Client: The target is a ribosomal protein/NADH dehydrogenase domain-containing protein from Umbelopsis, possibly just one domain of it.

Target sequence: MSTQKILSRLQSGLGAAKLSPNITKISVSLATKGKNECAGARHFIKEDLPGVQYNNPAVEYEIIKSPEAAVKPVLTVSFADQSTKTIDLARQQSSSICKQLLEIAA

Starting minibinder: MSRRERRRRDERQLRELTAHVIRLYGGPKTEEQRQMALKEITFDGMAIFDMSKARARRIAQEVIAEQ

Modelled complex:
């Protein structure tokens, strides 16, 4: 993937959205090696999440990669009132993950 | 392409991406801004190029020091 394609995705991809100012942290955990059930989560991390970070730099971002294959892929969104919401990422396409993030972060 | 060559390419592309962002929005001017940039570049290395946190952070430190 060329640098120009990366920049275009940051600025205009599915993740190029402004999130609610109430969101303080986005954390993604997944297995370093795993079955295809993490493929959408890995695609989301690589293709969509950097655009979110680029467009929402005040939010804290964390990626937790575990060598344990049993680790379930999970997206956790933290809010200013210290509440959290979680999204199970297993066997989801990255576009569905991104849509769910935008719905809870609106 | 060998593992060593891929790692060099990924590092070069992370540096190129960071350079483009700096040209568009300006480089960090304060210590607080440098710490934010460190986190952002480290995240980009981990997310886009599948780097370890340690490797991405080291590259980010080098890029910031060059500013």
């Amino acid at each position: 993937m060329s640098t120009q394609k990366i920049l275009s995705r940051l600025q205009s991809g599915l993740g190029a959205a402004k999130l609610s100012p109430n969101i303080t942290k986005i954390s993604v955990s997944l297995a370093t090696k795993g079955k295809n059930e993490c493929a959408g989560a890995r695609h989301f991390i690589k293709e969509d999440l950097p655009g979110v970070q680029y467009n929402n730099p005040a939010v804290e971002y964390e990626i937790i990669k575990s060598p344990e294959a049993a680790v379930k892929p999970v997206l956790t969104v933290s809010f200013a009132d210290q509440s959290t919401k979680t999204i199970d990422l297993a066997r989801q396409q990255s576009s569905s993950i991104c849509k769910q993030l935008l719905e809870i972060a609106a | 392409m060998s593992r060593r060559e891929r790692r060099r390419r990924d590092e070069r592309q992370l540096r190129e991406l960071t350079a483009h962002v700096i040209r568009l929005y300006g480089g960090p001017k304060t210590e607080e801004q440098r710490q934010m940039a460190l986190k952002e570049i480290t995240f980009d290395g981990m997310a886009i190029f599948d780097m370890s946190k340690a490797r991405a952070r080291r590259i980010a430190q080098e890029v910031i020091a060059e500013q």

Consultant: All structures and changes in binding here are computational predictions, unconfirmed by measurement.

Client: What does F43N do to the binder?

Consultant: It is predicted to impair binding severely. F43, on the binder's second helix, lies against target L49, Q53, Y61 and I63. With asparagine, no reliable bound arrangement emerges, probably because a small polar amide cannot cover this largely hydrophobic patch.

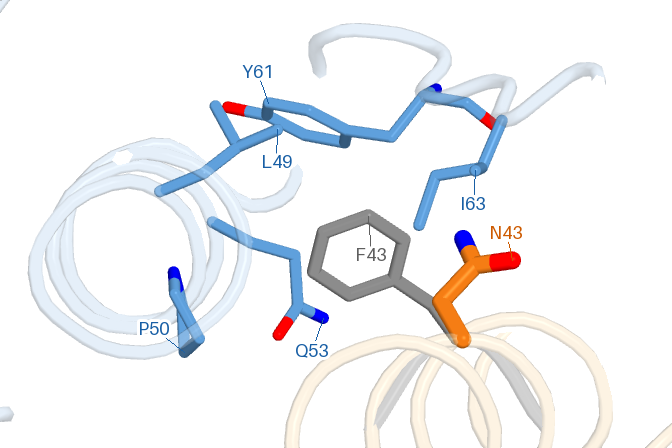
F43N overlaid on the earlier design's pose, with the old side chain gray, the new one orange, and target L49, P50, Q53, Y61 and I63 blue. Here and below, any dashes link polar atoms that lie close in one sampled model; only those that persist from model to model count as bonds in the text.

Client: And M46W, further along that helix?

Consultant: Predicted affinity falls sharply. Binder M46 rests on target I63 and hydrogen-bonds through its backbone to K65. The variant cannot be placed with confidence; the rigid indole may be too bulky where flexible methionine fits.

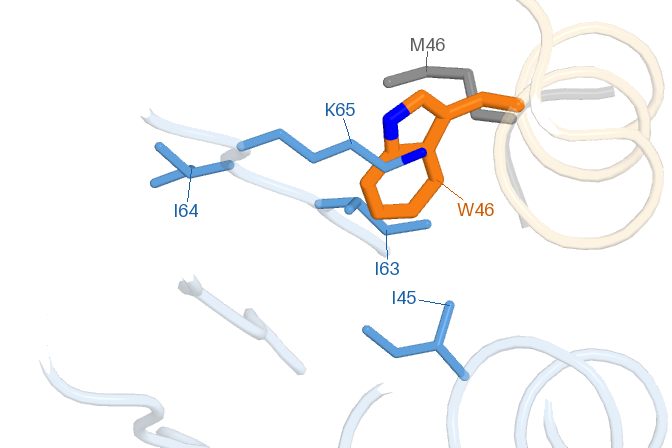
M46W overlaid on the earlier pose, near target I45, I63, I64 and K65.

Client: What about F43Q/A47P?

Consultant: This is a much poorer predicted binder, with an uncertain position on the target. It replaces both the F43 ring and A47, which meets target I45. Glutamine is polar and proline tends to disrupt helices, so either could be responsible.

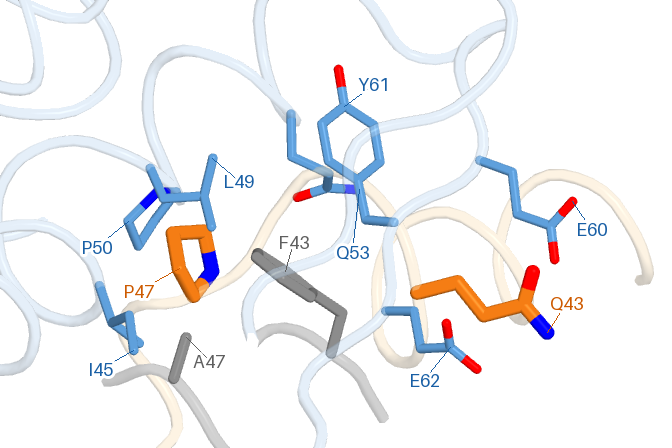
F43Q/A47P overlaid on the earlier pose, with target residues including I45, L49, Q53 and Y61.

Client: How does I48Q fare?

Consultant: It is predicted to bind worse. Binder I48, on the second helix, sits against target I6 and P50. Glutamine yields no dependable complex, suggesting that these nonpolar neighbors suit a hydrocarbon better than an amide.

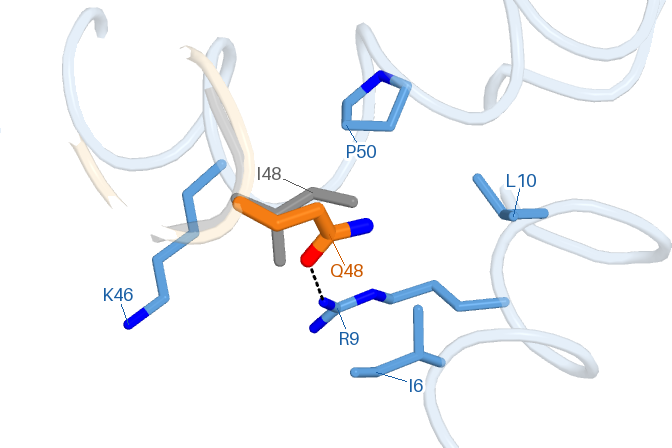
I48Q beside target I6, R9, L10, K46 and P50.

Client: What happens with Y25M, on the first helix?

Consultant: It is predicted to be beneficial and becomes the baseline. Binder Y25 lies against target Y54 and hydrogen-bonds to it, whereas methionine makes no lasting contact, and binder M46 also loses touch with target I63. These losses do not explain the gain, but the tyrosine appears dispensable.

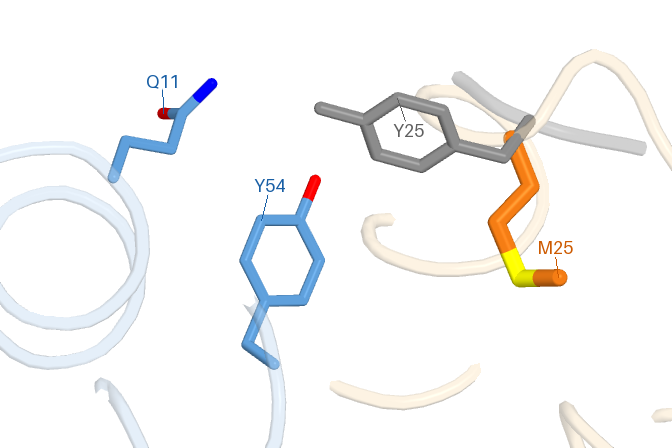
Y25M with target Q11 and Y54.

Client: With M25 in place, what does F49I do?

Consultant: Predicted affinity drops steeply. F49, on the binder's second helix, only grazes target I6, and isoleucine has no consistent partner. Binder Q13 loses its hydrogen bond to the target's M1 backbone, while binder H20, L24 and F43 gain contacts with T3, Q11 and P50, respectively. The ring may help position the helices, since its direct contact hardly explains so large an effect.

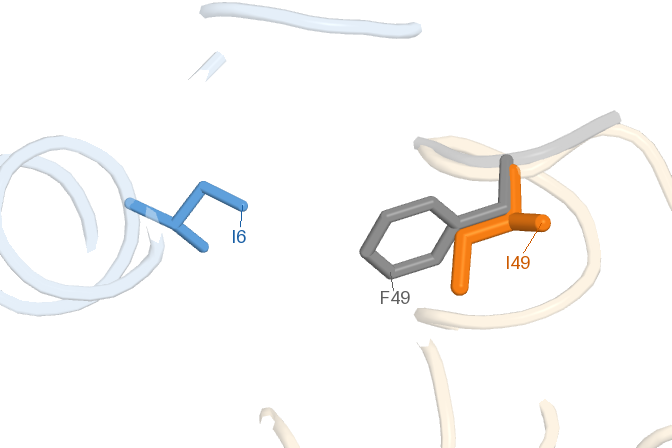
F49I near target I6.

Client: And D44S/A47V, both on the second helix?

Consultant: The pair is predicted to be deleterious. Binder D44 brushes target P50 and Q53, while serine brushes only P50. Valine keeps alanine's contact with I45 and adds P50. It could be crowding the site, but the two effects cannot be separated.

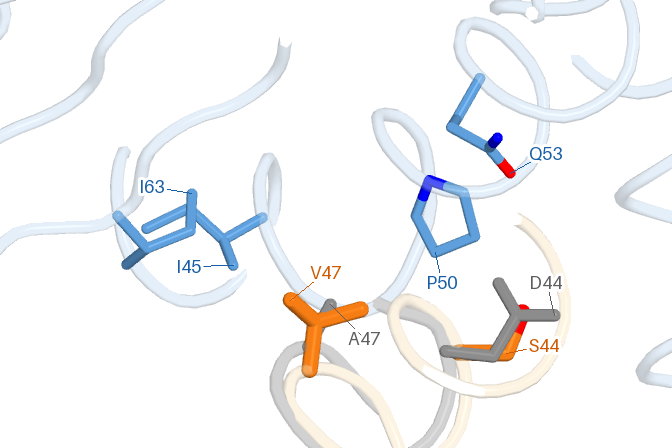
D44S/A47V with target I45, P50, Q53 and I63.

Client: What comes of F43I/I48L?

Consultant: It is a poorer predicted binder. I43 keeps target Q53, Y61 and I63 and adds E62, but loses L49; L48 keeps P50 but loses I6. Binder D44 and the E40 backbone gain hydrogen bonds to Q53, and M46 regains I63. Both substitutions are hydrophobic, so shape probably matters at one or both sites.

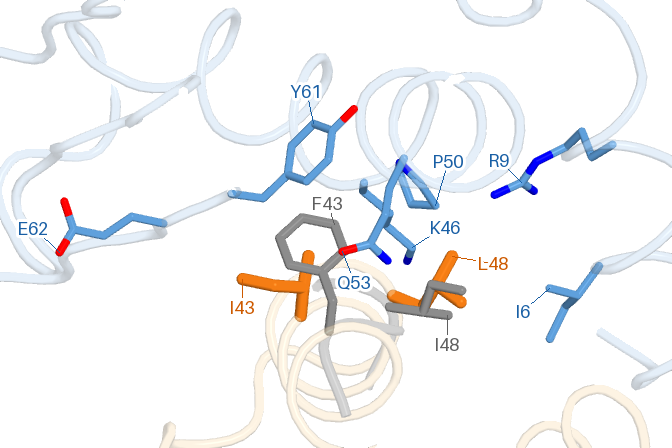
F43I/I48L with target residues including I6, P50, Q53, Y61 and E62.

Client: How about E40D?

Consultant: It is predicted to impair binding. E40, on the binder's second helix, rests against target Q53 and Y54. The shorter aspartate hydrogen-bonds to Q53 but gives up that packing, which the bond apparently does not repay.

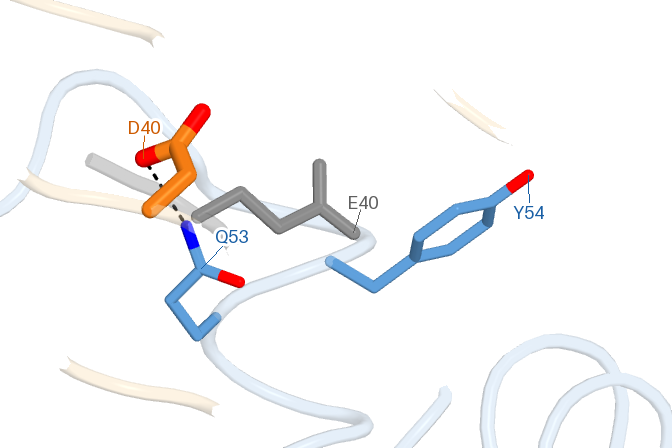
E40D beside target Q53 and Y54.

Client: And H20G/E40T?

Consultant: Predicted affinity rises greatly, making this the baseline. On the binder's first helix, H20 lies against target L7, which glycine only skims. T40 both hydrogen-bonds to Q53 and nestles against it. Binder L24 also gains target Q11, and F43 gains P50. Smaller side chains may let the helices settle better, though neither substitution can be credited alone.

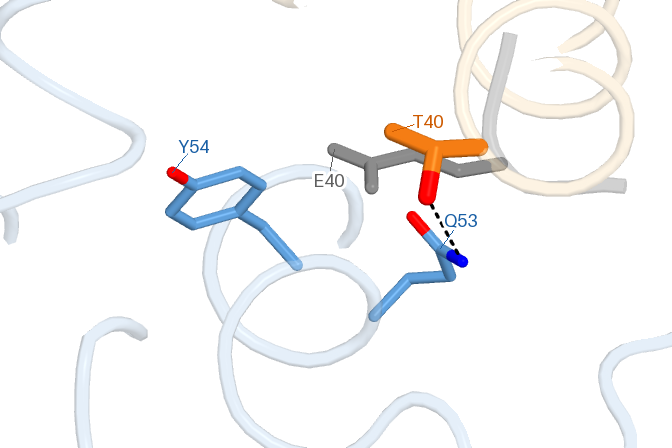
E40T beside target Q53 and Y54.

Client: What does D44N do from there?

Consultant: It is predicted to be neutral, so the baseline stays. Binder D44 makes glancing contact with target L10, P50 and Q53; the similarly sized asparagine does likewise and also brushes I6. The negative charge seems unnecessary.

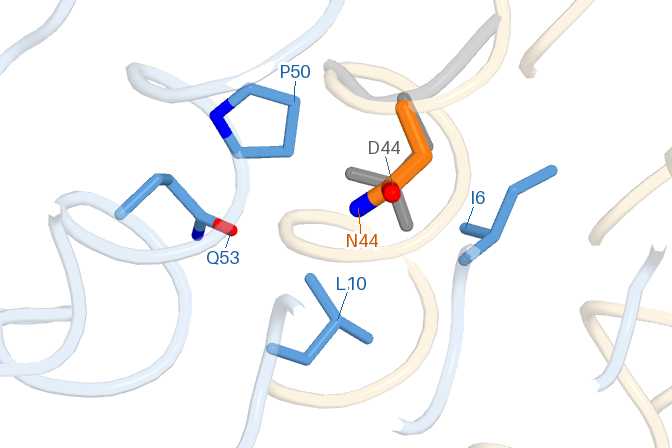
D44N among target I6, L10, P50 and Q53.

Client: What about I41A, on the same helix?

Consultant: This variant is predicted to bind better and becomes the baseline. Neither side chain contacts the target consistently, so the interface offers no explanation. Alanine favors helices and might help the binder hold its shape.

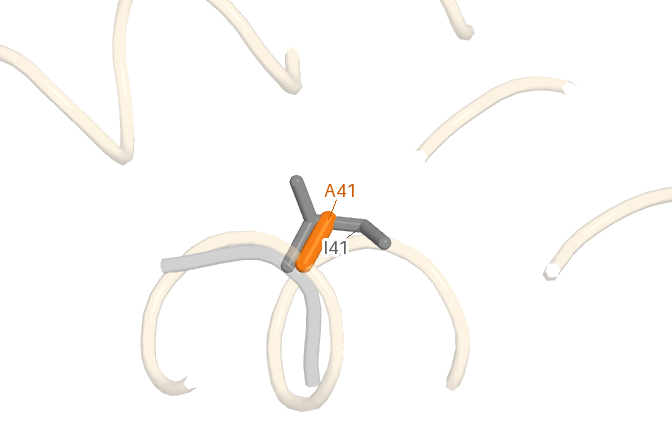
I41A, with no target residue close enough to be drawn.

Client: And Q13N, on the first helix?

Consultant: Predicted affinity is essentially unchanged, and Q13 stays. Binder Q13 hydrogen-bonds to the backbone of target M1, whereas the shorter asparagine merely grazes T3. That bond to the chain's end probably contributes little.

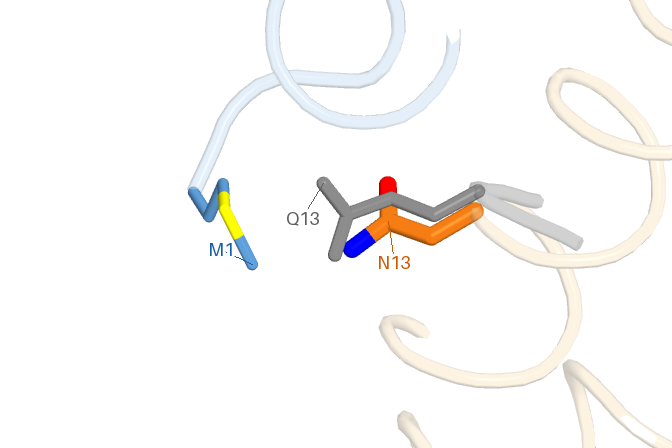
Q13N near target M1.

Client: How does E16D/K39Q compare?

Consultant: It is predicted to be neutral and is not carried forward. On the binder's first helix, D16 still rests on target T3 but loses glutamate's hydrogen bond to it. On the second, Q39 preserves lysine's hydrogen bond to the target's P57 backbone, which an uncharged donor can also supply.

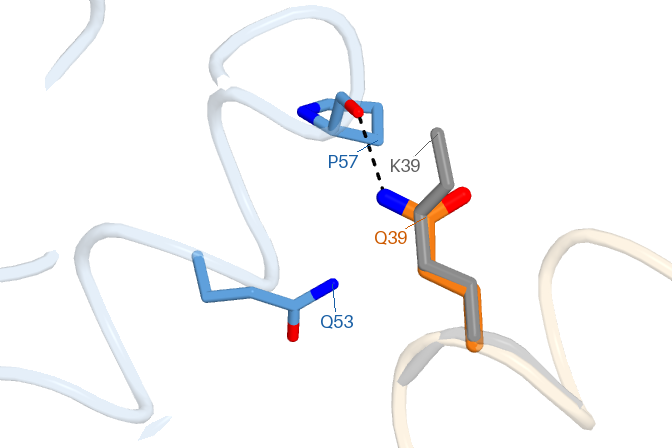
K39Q with target Q53 and P57.

Client: What happens with V21G/T40I?

Consultant: The pair is predicted to be strongly deleterious. V21, on the binder's first helix, lightly touches target L7 and L10, and glycine loses both. Isoleucine lies against Q53 and Y54 but has no hydroxyl to keep threonine's hydrogen bond. Binder L24 also loses Q11, and I48 loses I6. The missing bond could matter, as could a helix loosened by consecutive glycines.

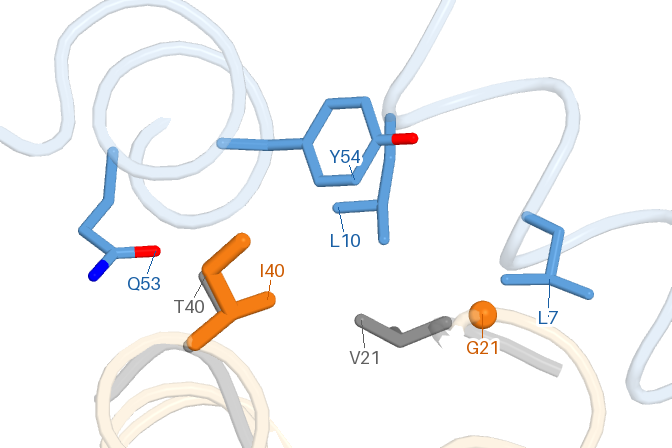
V21G/T40I with target L7, L10, Q53 and Y54.

Client: And A41L/D44Y?

Consultant: Predicted affinity falls. Binder L41, like alanine, stays clear of the target. Y44 turns aspartate's light contacts with target L10, P50 and Q53 into firm ones and hydrogen-bonds to Q53, while binder M25 gains Y54. However, binder M36 and K39 lose P57, and F43 loses P50. Tyrosine may displace the helix, or leucine may undo the benefit of a small residue at 41.

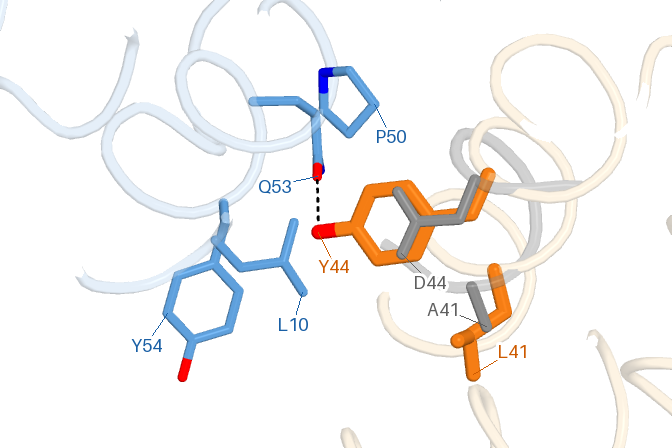
A41L/D44Y with target L10, P50, Q53 and Y54.

Client: What does V21A do by itself?

Consultant: It is predicted to bind worse. Binder V21 brushes target L7 and L10, while alanine reaches only L7. Since alanine suits helices, lost hydrophobic bulk is the likelier cause, and that could apply to glycine here too.

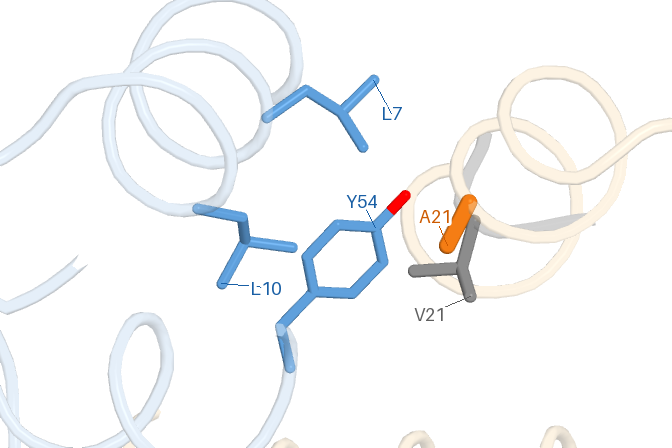
V21A near target L7, L10 and Y54.

Client: What about E16T/I48W?

Consultant: It is a poorer predicted binder. Binder T16 keeps contact with target T3 but loses the hydrogen bond. W48 retains I6 and K46, adds M1 and E47, and hydrogen-bonds to the K46 backbone, but loses isoleucine's contact with P50. Because E16D/K39Q tolerates losing the T3 bond, tryptophan is the likelier cause, though it is not isolated.

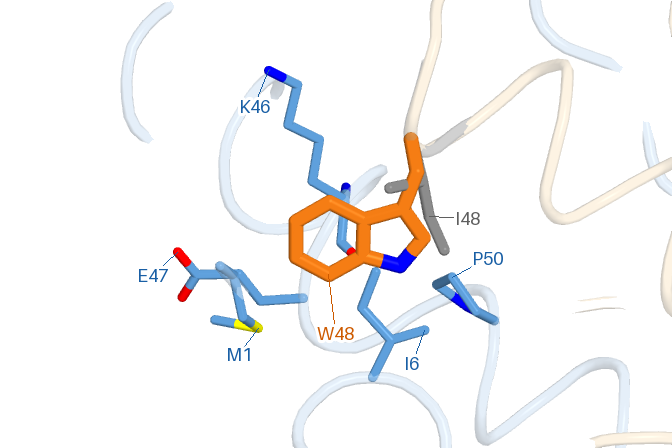
E16T/I48W at position 48, with target M1, I6, K46, E47 and P50.

Client: Which design is best overall?

Consultant: The one carrying H20G/Y25M/E40T/I41A, which is predicted to bind far better than the start and has a confidently modelled interface.

Final sequence: MSRRERRRRDERQLRELTAGVIRLMGGPKTEEQRQMALKTATFDGMAIFDMSKARARRIAQEVIAEQ

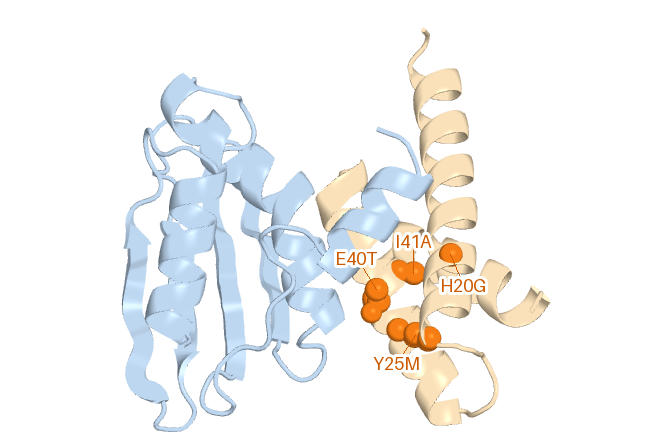
The final complex, with the target pale blue, the binder pale orange, and side chains that differ from the start as orange spheres.

Client: So what does this target want from a binder?

Consultant: The predictions favor a well-fitted hydrophobic core on the binder's second helix: an aromatic F43 over target L49, P50, Q53, Y61 and I63, a small A47 against I45, and a branched I48 against I6, K46 and P50. They also favor keeping M46 and F49, despite their limited direct contact. On the first helix, nonpolar L17 covers target T3, I6 and L7, L24 meets Q11 and Y54, and position 21 prefers valine to alanine.

Around that core, the predictions favor methionine over tyrosine at binder position 25, alanine at 41, and G20 together with T40, a small hydrogen-bonding partner for target Q53. Binder D50 forms a salt bridge with target K65, though its importance is untested. Positions 13, 16, 39 and 44 appear to tolerate similar polar residues.

The predictions argue against polar residues at 43 or 48, tryptophan at 46, isoleucine at 49 and aspartate at 40. Paired substitutions also cast doubt on larger residues at 44, 47 and 48. Extra contacts alone are a poor guide, since several variants gain them and are still predicted to bind worse.